User: The target is an NlpC/P60 domain-containing endopeptidase from an uncultured Caudovirales phage.

Target sequence: MEVSEIPAWCEAFIGLPYEPGGKTRDGLDCWGLFNLVWSEQFGRPLPDYDGIMWRKGASPAEVSAGASTYCSRFAIIPDGEERVGDAIMFRMRGHPFHVAMVIAPGWMLHVEEKTDSCVARYRSIHWETRIVNFYRYE

Starting minibinder: NEIKFNLSPELLERIIKIVEEIIEDDDLSDEEYEDKIDQLIDLYSKKGGDDPEDKEEFKKLIEALYDRDYTKARELLEHYKEALKQ

In silico complex, binder last:
């Protein structure tokens, strides 16, 4: 499959600004973007989603545990069987987890701290070595 | 057991040094430990080339470090040390 397989609807979600705890087009964090796409493109907001603000005042460890618990409600998908809409969970520099959305084989949509949302390859050594799991919201 | 890398001697030396720092420093906080792993990944991302067998070997090393499996990490590190001797 080629780069041209990236869905056209992805354009609406590129270039959106990062904001901690953000849930709207005016500012998103990684989970906020994932939820926004599910809500607007797939018509199915994530159940009981509370973003980075799972509990006000939560430590990084509490946020990580909350994210892991939240992901347990999704199906774990074997590497190589992921499809459009699936979540990719990454481990990052002392941070609990970073999440992106699969938008084509080898391509993801995500937003990082202090950047705008973008499309990137998750099979680069930079991202691939950090993959924890793929998850599917069914 | 003989792994042939398509990596420069300079890169091999730098990988070995960083991995040894990770394995041998008992005083690293969890954050410092993961920062050194990130440093190693970033180095490889910039200079490691595209050889798929080299990439797979490096992924195994990173996984061993994340798991704190130092027996496996030392075994994998020897592959890099042997490559440097050539």
């Amino acid at each position: 499959m080629e780069v041209s397989e990236i869905p056209a609807w992805c354009e609406a979600f590129i270039g959106l600004p990062y904001e901690p705890g953000g849930k709207t087009r005016d500012g998103l964090d990684c989970w906020g973007l994932f939820n926004l796409v599910w809500s607007e493109q797939f018509g199915r907001p994530l159940p009981d989603y509370d973003g980075i603000m799972w509990r006000k005042g939560a430590s990084p460890a509490e946020v990580s545990a909350g994210a892991s618990t939240y992901c347990s409600r999704f199906a774990i998908i074997p590497d190589g069987e992921e499809r459009v809409g699936d979540a990719i969970m990454f481990r990052m520099r002392g941070h609990p987890f970073h999440v992106a959305m699969v938008i084509a084989p080898g391509w993801m949509l995500h937003v990082e701290e202090k950047t705008d949302s973008c499309v990137a390859r998750y099979r680069s050594i930079h991202w691939e070595t950090r993959i924890v799991n793929f998850y599917r919201y069914e | 057991n003989e792994i042939k890398f398509n990596l420069s001697p300079e890169l091999l030396e730098r990988i070995i040094k960083i991995v040894e720092e990770i394995i041998e420093d008992d005083d690293l906080s969890d954050e410092e430990y993961e920062d050194k792993i990130d440093q190693l990944i970033d180095l490889y991302s910039k200079k490691g080339g595209d050889d798929p067998e080299d990439k797979e070997e490096f992924k195994k090393l990173i996984e061993a470090l994340y798991d704190r499996d130092y027996t496996k990490a030392r075994e994998l590190l020897e592959h890099y040390k042997e490559a440097l001797k050539q």

All structures and effects on binding here are computed rather than measured.

In the first round, what does mutating the binder's Tyr66 to Leu do?

Model: It is predicted to improve binding greatly. Tyr66, on the binder's third helix, rests against the target's Arg91, whereas Leu packs against its Thr129 and Arg130. The binder shifts, and its Glu34 gains a salt bridge to Arg130 while its Asp35 loses one to the target's Arg93. The smaller, branched side chain may let the helices settle into a better fit. This design becomes the template.

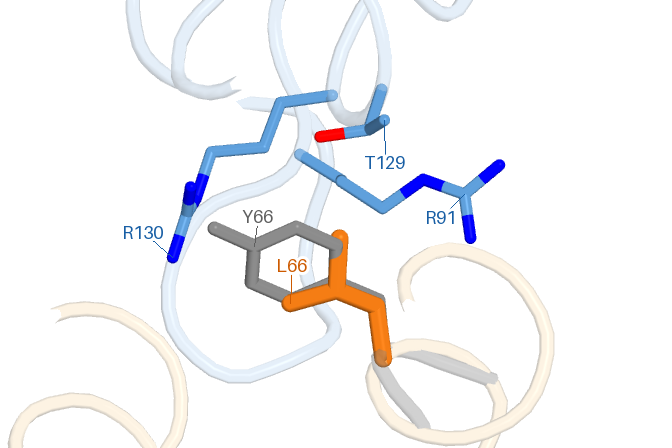
Tyr66 to Leu, with the old binder overlaid on the new pose, shows the old side chain in gray, the new in orange and target residues Arg91, Thr129 and Arg130 in blue. The close-ups each come from a single predicted structure, whose polar contacts are dashed; a bond that most other predictions lack is treated as absent in the text.

User: What about Glu63 to Asp?

Model: Binding is predicted to be severely impaired. Glu63, also on the third helix, lies against the target's Thr129, and with Asp the binder finds no reliable placement. Asp keeps the charge but is shorter and less suited to helices, either of which could matter. The template stands.

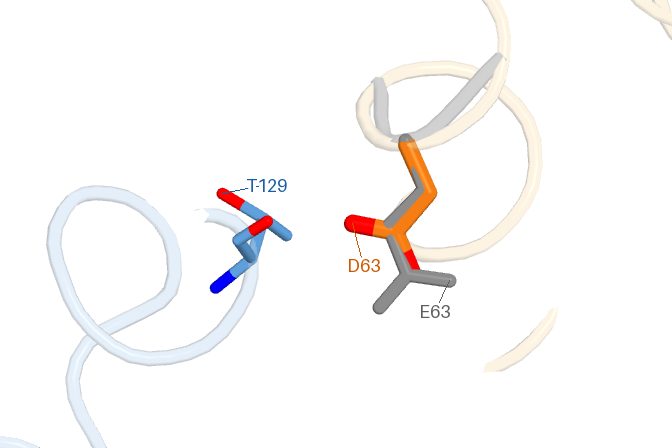
Glu63 to Asp is overlaid on the earlier pose beside target Thr129.

User: And Asp38 to Glu?

Model: This mutation is predicted to impair binding, so it is dropped. From the second helix, Asp38 makes a hydrogen bond to the target's His126 and a salt bridge to its Arg130. Glu keeps both and adds packing against His126, so the contacts do not explain the decline.

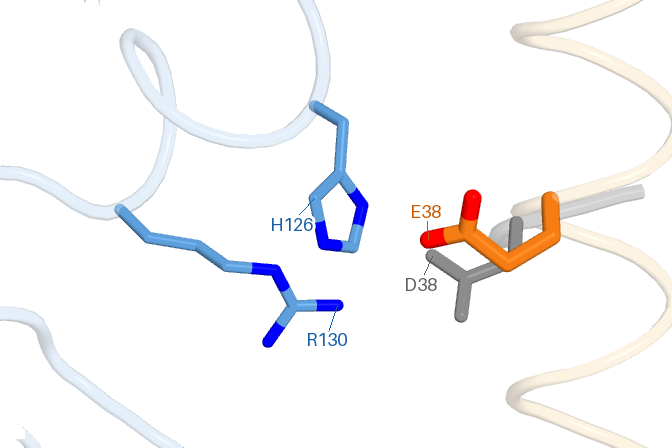
Asp38 to Glu is shown with target His126 and Arg130.

User: Suppose Ile41 to Gly, Lys59 to Arg and Glu63 to Lys are combined.

Model: Together they are predicted to impair binding heavily, and the template is unchanged. In the template, Ile41 packs against the target's Ile125 and His126, Lys59 touches its Ile125 and Thr129 and pairs with its Glu128, and Glu63 meets Thr129. The variant has no dependable bound arrangement. Gly can loosen a helix and Lys reverses a charge, but no single mutation can be blamed.

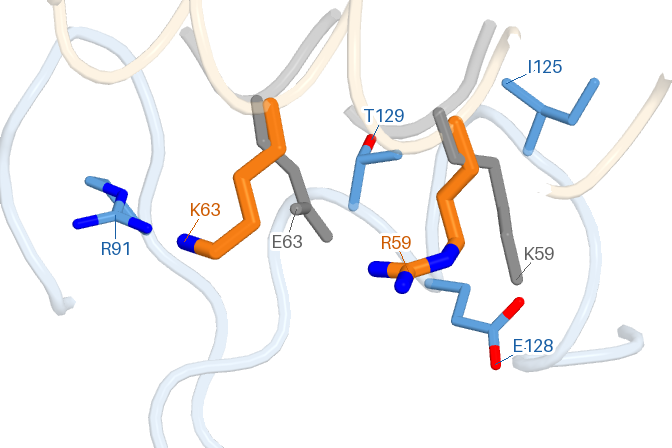
Lys59 to Arg and Glu63 to Lys appear with target Arg91, Ile125, Glu128 and Thr129.

User: How does Glu34 to Gln fare?

Model: It is predicted to impair binding sharply and is set aside. Glu34, on the second helix, packs against the target's Arg93, hydrogen-bonds to that residue's backbone and forms a salt bridge with its Arg130. With Gln, the binder's position becomes uncertain. Since Gln is similar in size but neutral, the negative charge between these arginines is probably important.

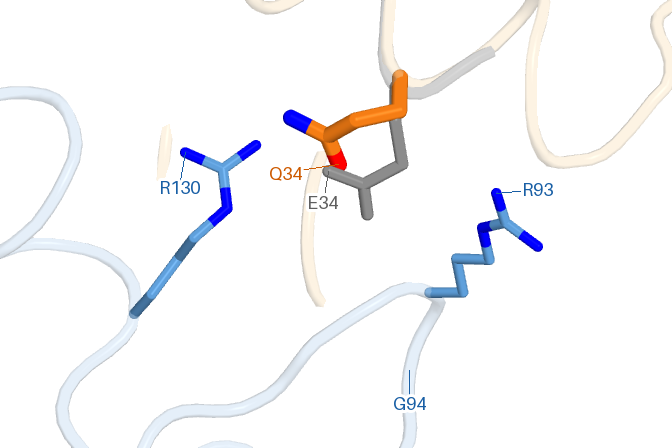
Glu34 to Gln is superimposed on the earlier pose near target Arg93, Gly94 and Arg130.

User: What happens with Ile41 to Ala, Lys55 to Tyr and Phe58 to Val?

Model: The trio is predicted to improve binding and becomes the template. Lys55, on the third helix, only packs against the target's Ile125. Tyr lies against the target's Ser124 and Ile125, hydrogen-bonding to both backbones and to its Glu128. Val58 keeps the Ile125 contact that Phe makes, while Ala41 gives up Ile125 but still meets the target's His126. Elsewhere, the binder's Lys59 trades its salt bridge with Glu128 for packing, and its Asp38 loses the hydrogen bond to His126. The ring and hydroxyl of Tyr plausibly help, though the smaller side chains may contribute too.

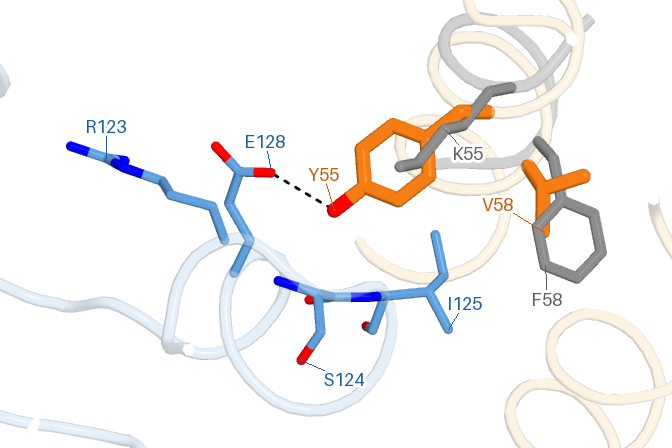
Lys55 to Tyr and Phe58 to Val are drawn with target Arg123, Ser124, Ile125 and Glu128.

User: What does Tyr44 to Val do?

Model: Binding is predicted to be impaired, so Tyr stays. Its ring extends from the second helix to the target's Ile125, while Val makes no consistent contact with the target. Val is likely too short to cover that hydrophobic side chain.

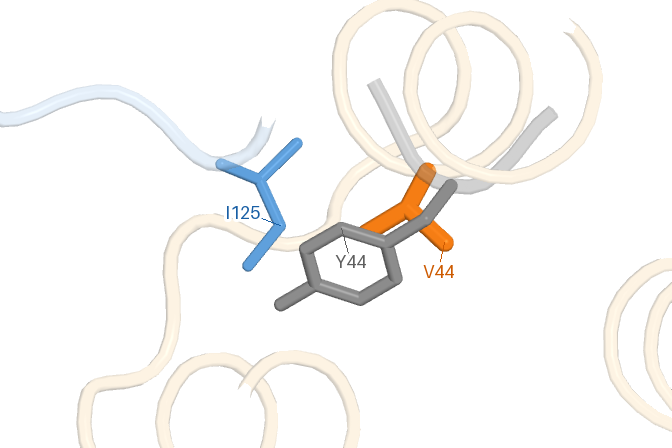
Tyr44 to Val is shown beside target Ile125.

User: And Val58 to Glu?

Model: This is predicted to impair binding and is not kept. Val58 packs against the target's Ile125, which Glu only grazes. The binder's Asp38 also loses its salt bridge to the target's Arg130, and its Tyr55 loses the hydrogen bond to the target's Glu128, though a few contacts form elsewhere. A carboxylate is probably a poor partner for a nonpolar surface that accepts Phe or Val.

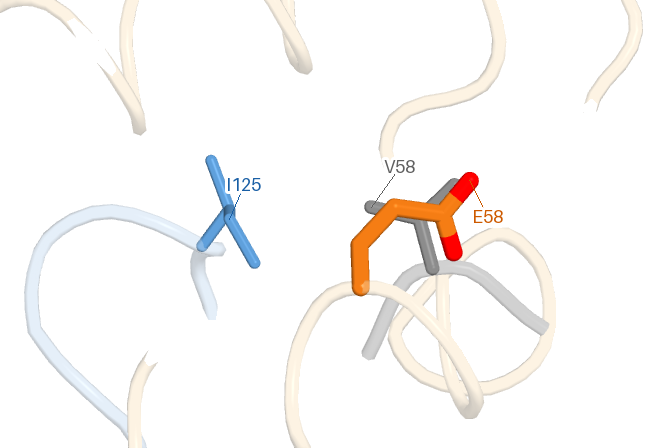
Val58 to Glu appears next to target Ile125.

User: How about Glu34 to Trp, Ala41 to Gln and Leu66 to Trp?

Model: The combination is predicted to impair binding drastically, leaving the template in place. There, Glu34 engages the target's Arg93 and Arg130, Ala41 meets its His126, and Leu66 nestles against its Arg91, Thr129 and Arg130. The variant cannot be placed with confidence. Losing the charge at 34 could be enough, judging by Gln, but three larger side chains might also crowd the interface.

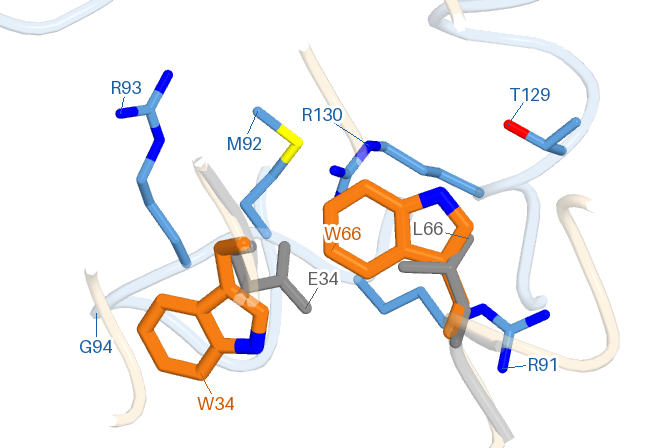
Glu34 to Trp and Leu66 to Trp are overlaid on the earlier pose with target Arg91, Arg93, Thr129 and Arg130.

User: What is the effect of Ile62 to Thr?

Model: Predicted binding is essentially unchanged, and the template keeps Ile. Both side chains pack from the third helix against the target's Ile125 and Thr129. The binder's Asp38 regains its hydrogen bond to the target's His126, while its Tyr55 loses the one to the Ile125 backbone. Thr branches near the backbone as Ile does, which may preserve the fit.

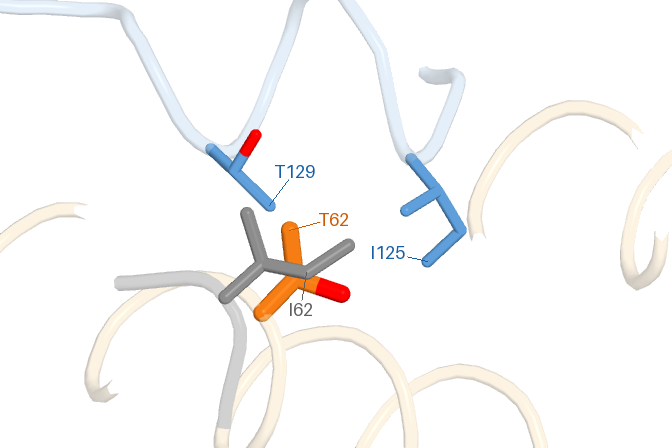
Ile62 to Thr is drawn with target Ile125 and Thr129.

User: And Asp67 to Arg?

Model: The mutation is predicted to impair binding, so Asp remains. Asp67, on the third helix, forms a salt bridge with the target's Arg91, whereas Arg has no lasting target contact. The reversal removes an attraction and probably adds repulsion.

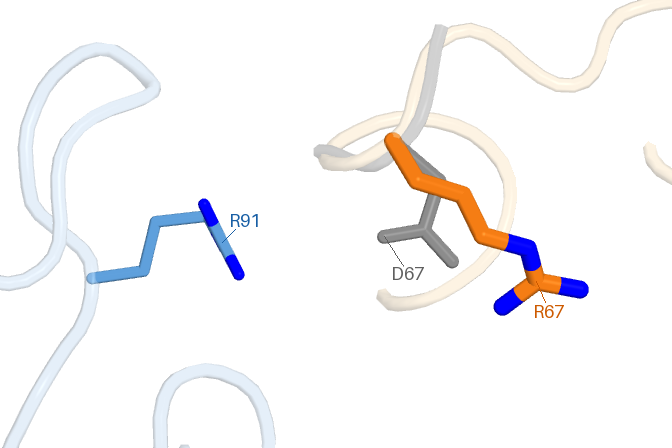
Asp67 to Arg is shown near target Arg91.

User: What if Asp38 to Glu comes with Asp42 to Asn and Ile62 to Val?

Model: Binding is predicted to stay about level, and the template holds. Position 38 exchanges its salt bridge with the target's Arg130 for packing against its His126. Asp42, on the second helix, only brushes His126, and Asn makes no steady contact. Val62 still meets the target's Ile125 and Thr129, consistent with a tolerance for smaller branched residues. Individual effects could be cancelling out.

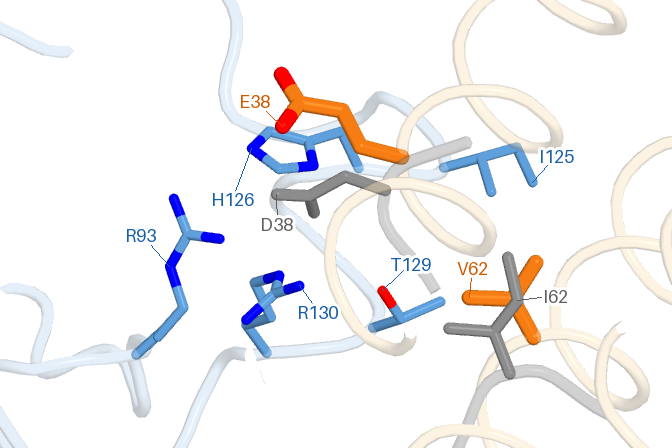
Ile62 to Val and Asp38 to Glu appear with target Arg93, Ile125, His126, Thr129 and Arg130.

User: How does Leu66 to Met turn out?

Model: Binding is predicted to be strongly impaired, and Leu is retained. Met keeps the contacts with the target's Thr129 and Arg130 but misses its Arg91. Given that Tyr also fares worse than Leu, this spot seems to need a compact, branched shape as well as hydrophobicity.

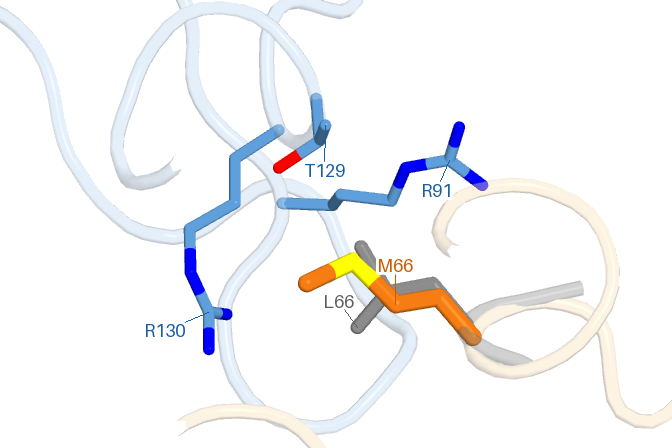
Leu66 to Met is shown with target Arg91, Thr129 and Arg130.

User: What about Asp38 to Glu, Asp42 to Asn and Glu63 to Ile?

Model: They make little predicted difference to binding and are not carried forward. Glu38 keeps the salt bridge to the target's Arg130 and adds packing on its His126, while Asn42 loses a marginal contact with His126. Ile63 lies against the target's Thr129, as Glu does. Position 63 therefore seems not to require a charge, at least in this combination.

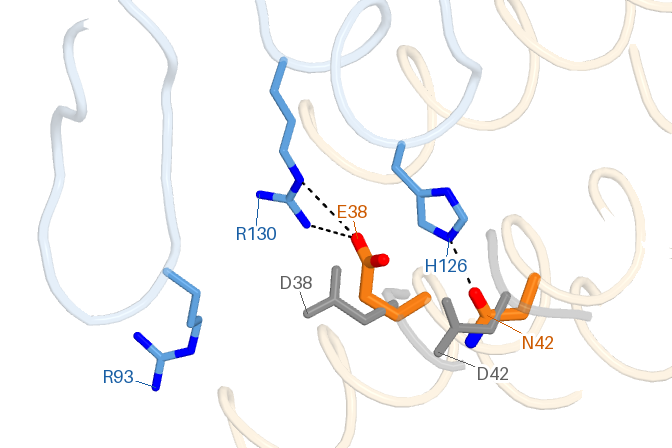
Asp38 to Glu and Asp42 to Asn are drawn with target Arg93, His126 and Arg130.

User: And Asp38 to Glu with Tyr55 to Trp and Glu63 to Met?

Model: This set is predicted to impair binding substantially, so the template stays. Trp55 still touches the target's Ile125 but loses the packing on its Ser124 and all of Tyr's hydrogen bonds. Glu38 lacks the salt bridge to the target's Arg130 and only skims its His126, while Met63 keeps the contact with its Thr129. The binder's Arg68 also comes near the target's like-charged Arg93. Losing the Tyr hydroxyl is a plausible cause, but it is not tested alone.

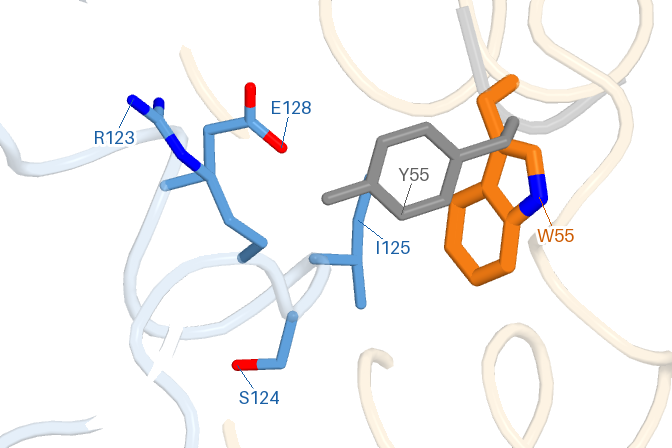
Tyr55 to Trp appears with target Arg123, Ser124, Ile125 and Glu128.

User: What does Ile37 to Glu do?

Model: It is predicted to impair binding severely and is discarded. Ile37, on the second helix, hardly reaches the target's Arg130, whereas Glu forms a salt bridge with it and a hydrogen bond with the target's His126. However, the binder's Asp38 loses its own bridge to Arg130, its Ala41 leaves His126, and its Arg68 approaches the target's Arg93. The added acid may compete with existing contacts and unsettle the fit.

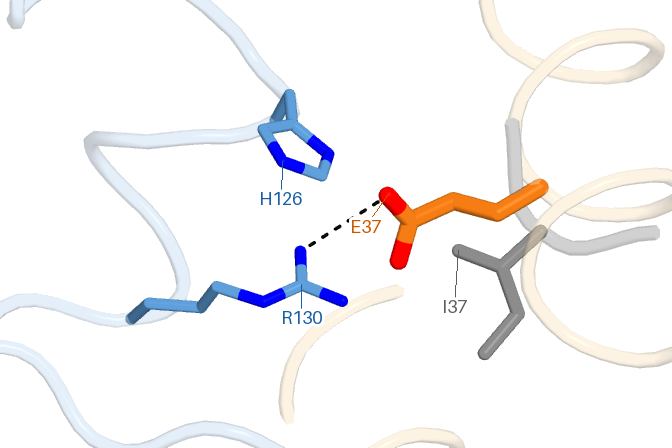
Ile37 to Glu is shown with target His126 and Arg130, with the old binder overlaid on the new pose.

User: Which design is best overall, and what does this target want from a binder?

Model: The best carries Tyr66 to Leu, Ile41 to Ala, Lys55 to Tyr and Phe58 to Val. It has a confidently modelled interface and is predicted to bind far better than the starting design.

Final sequence: NEIKFNLSPELLERIIKIVEEIIEDDDLSDEEYEDKIDQLADLYSKKGGDDPEDYEEVKKLIEALLDRDYTKARELLEHYKEALKQ

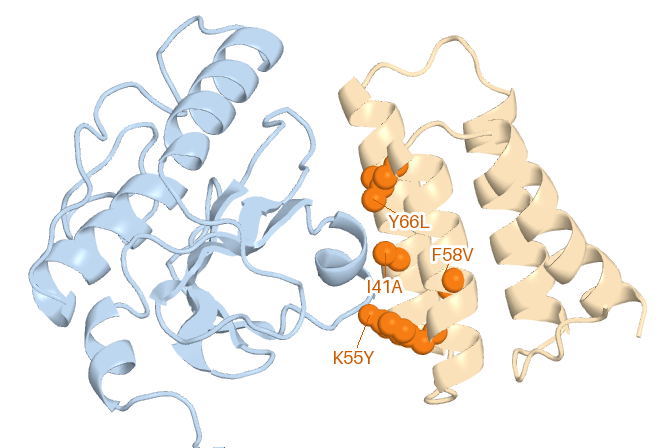
The whole final complex shows the target in pale blue and the binder in pale orange, with side chains that differ from the start as orange spheres.

The predictions favor nonpolar cover for the target's Ile125, supplied by the binder's Tyr44, Val58 and Ile62, with Thr or Val tolerated at 62. Against the target's Arg91, Thr129 and Arg130, they prefer Leu at binder position 66 over Tyr or Met. Tyr55, which hydrogen-bonds to the target's Glu128 and nearby backbone, and the small Ala41 beside its His126 are favored as a set with Val58.

They also favor well-placed acids facing the target's arginines: the binder's Glu34 at Arg93 and Arg130, Asp38 at Arg130 and Asp67 at Arg91. They argue against neutralizing position 34, reversing the charge at 67, shortening 44 to Val or 63 to Asp, and adding an acid at 37 or 58, even when it brings a new salt bridge.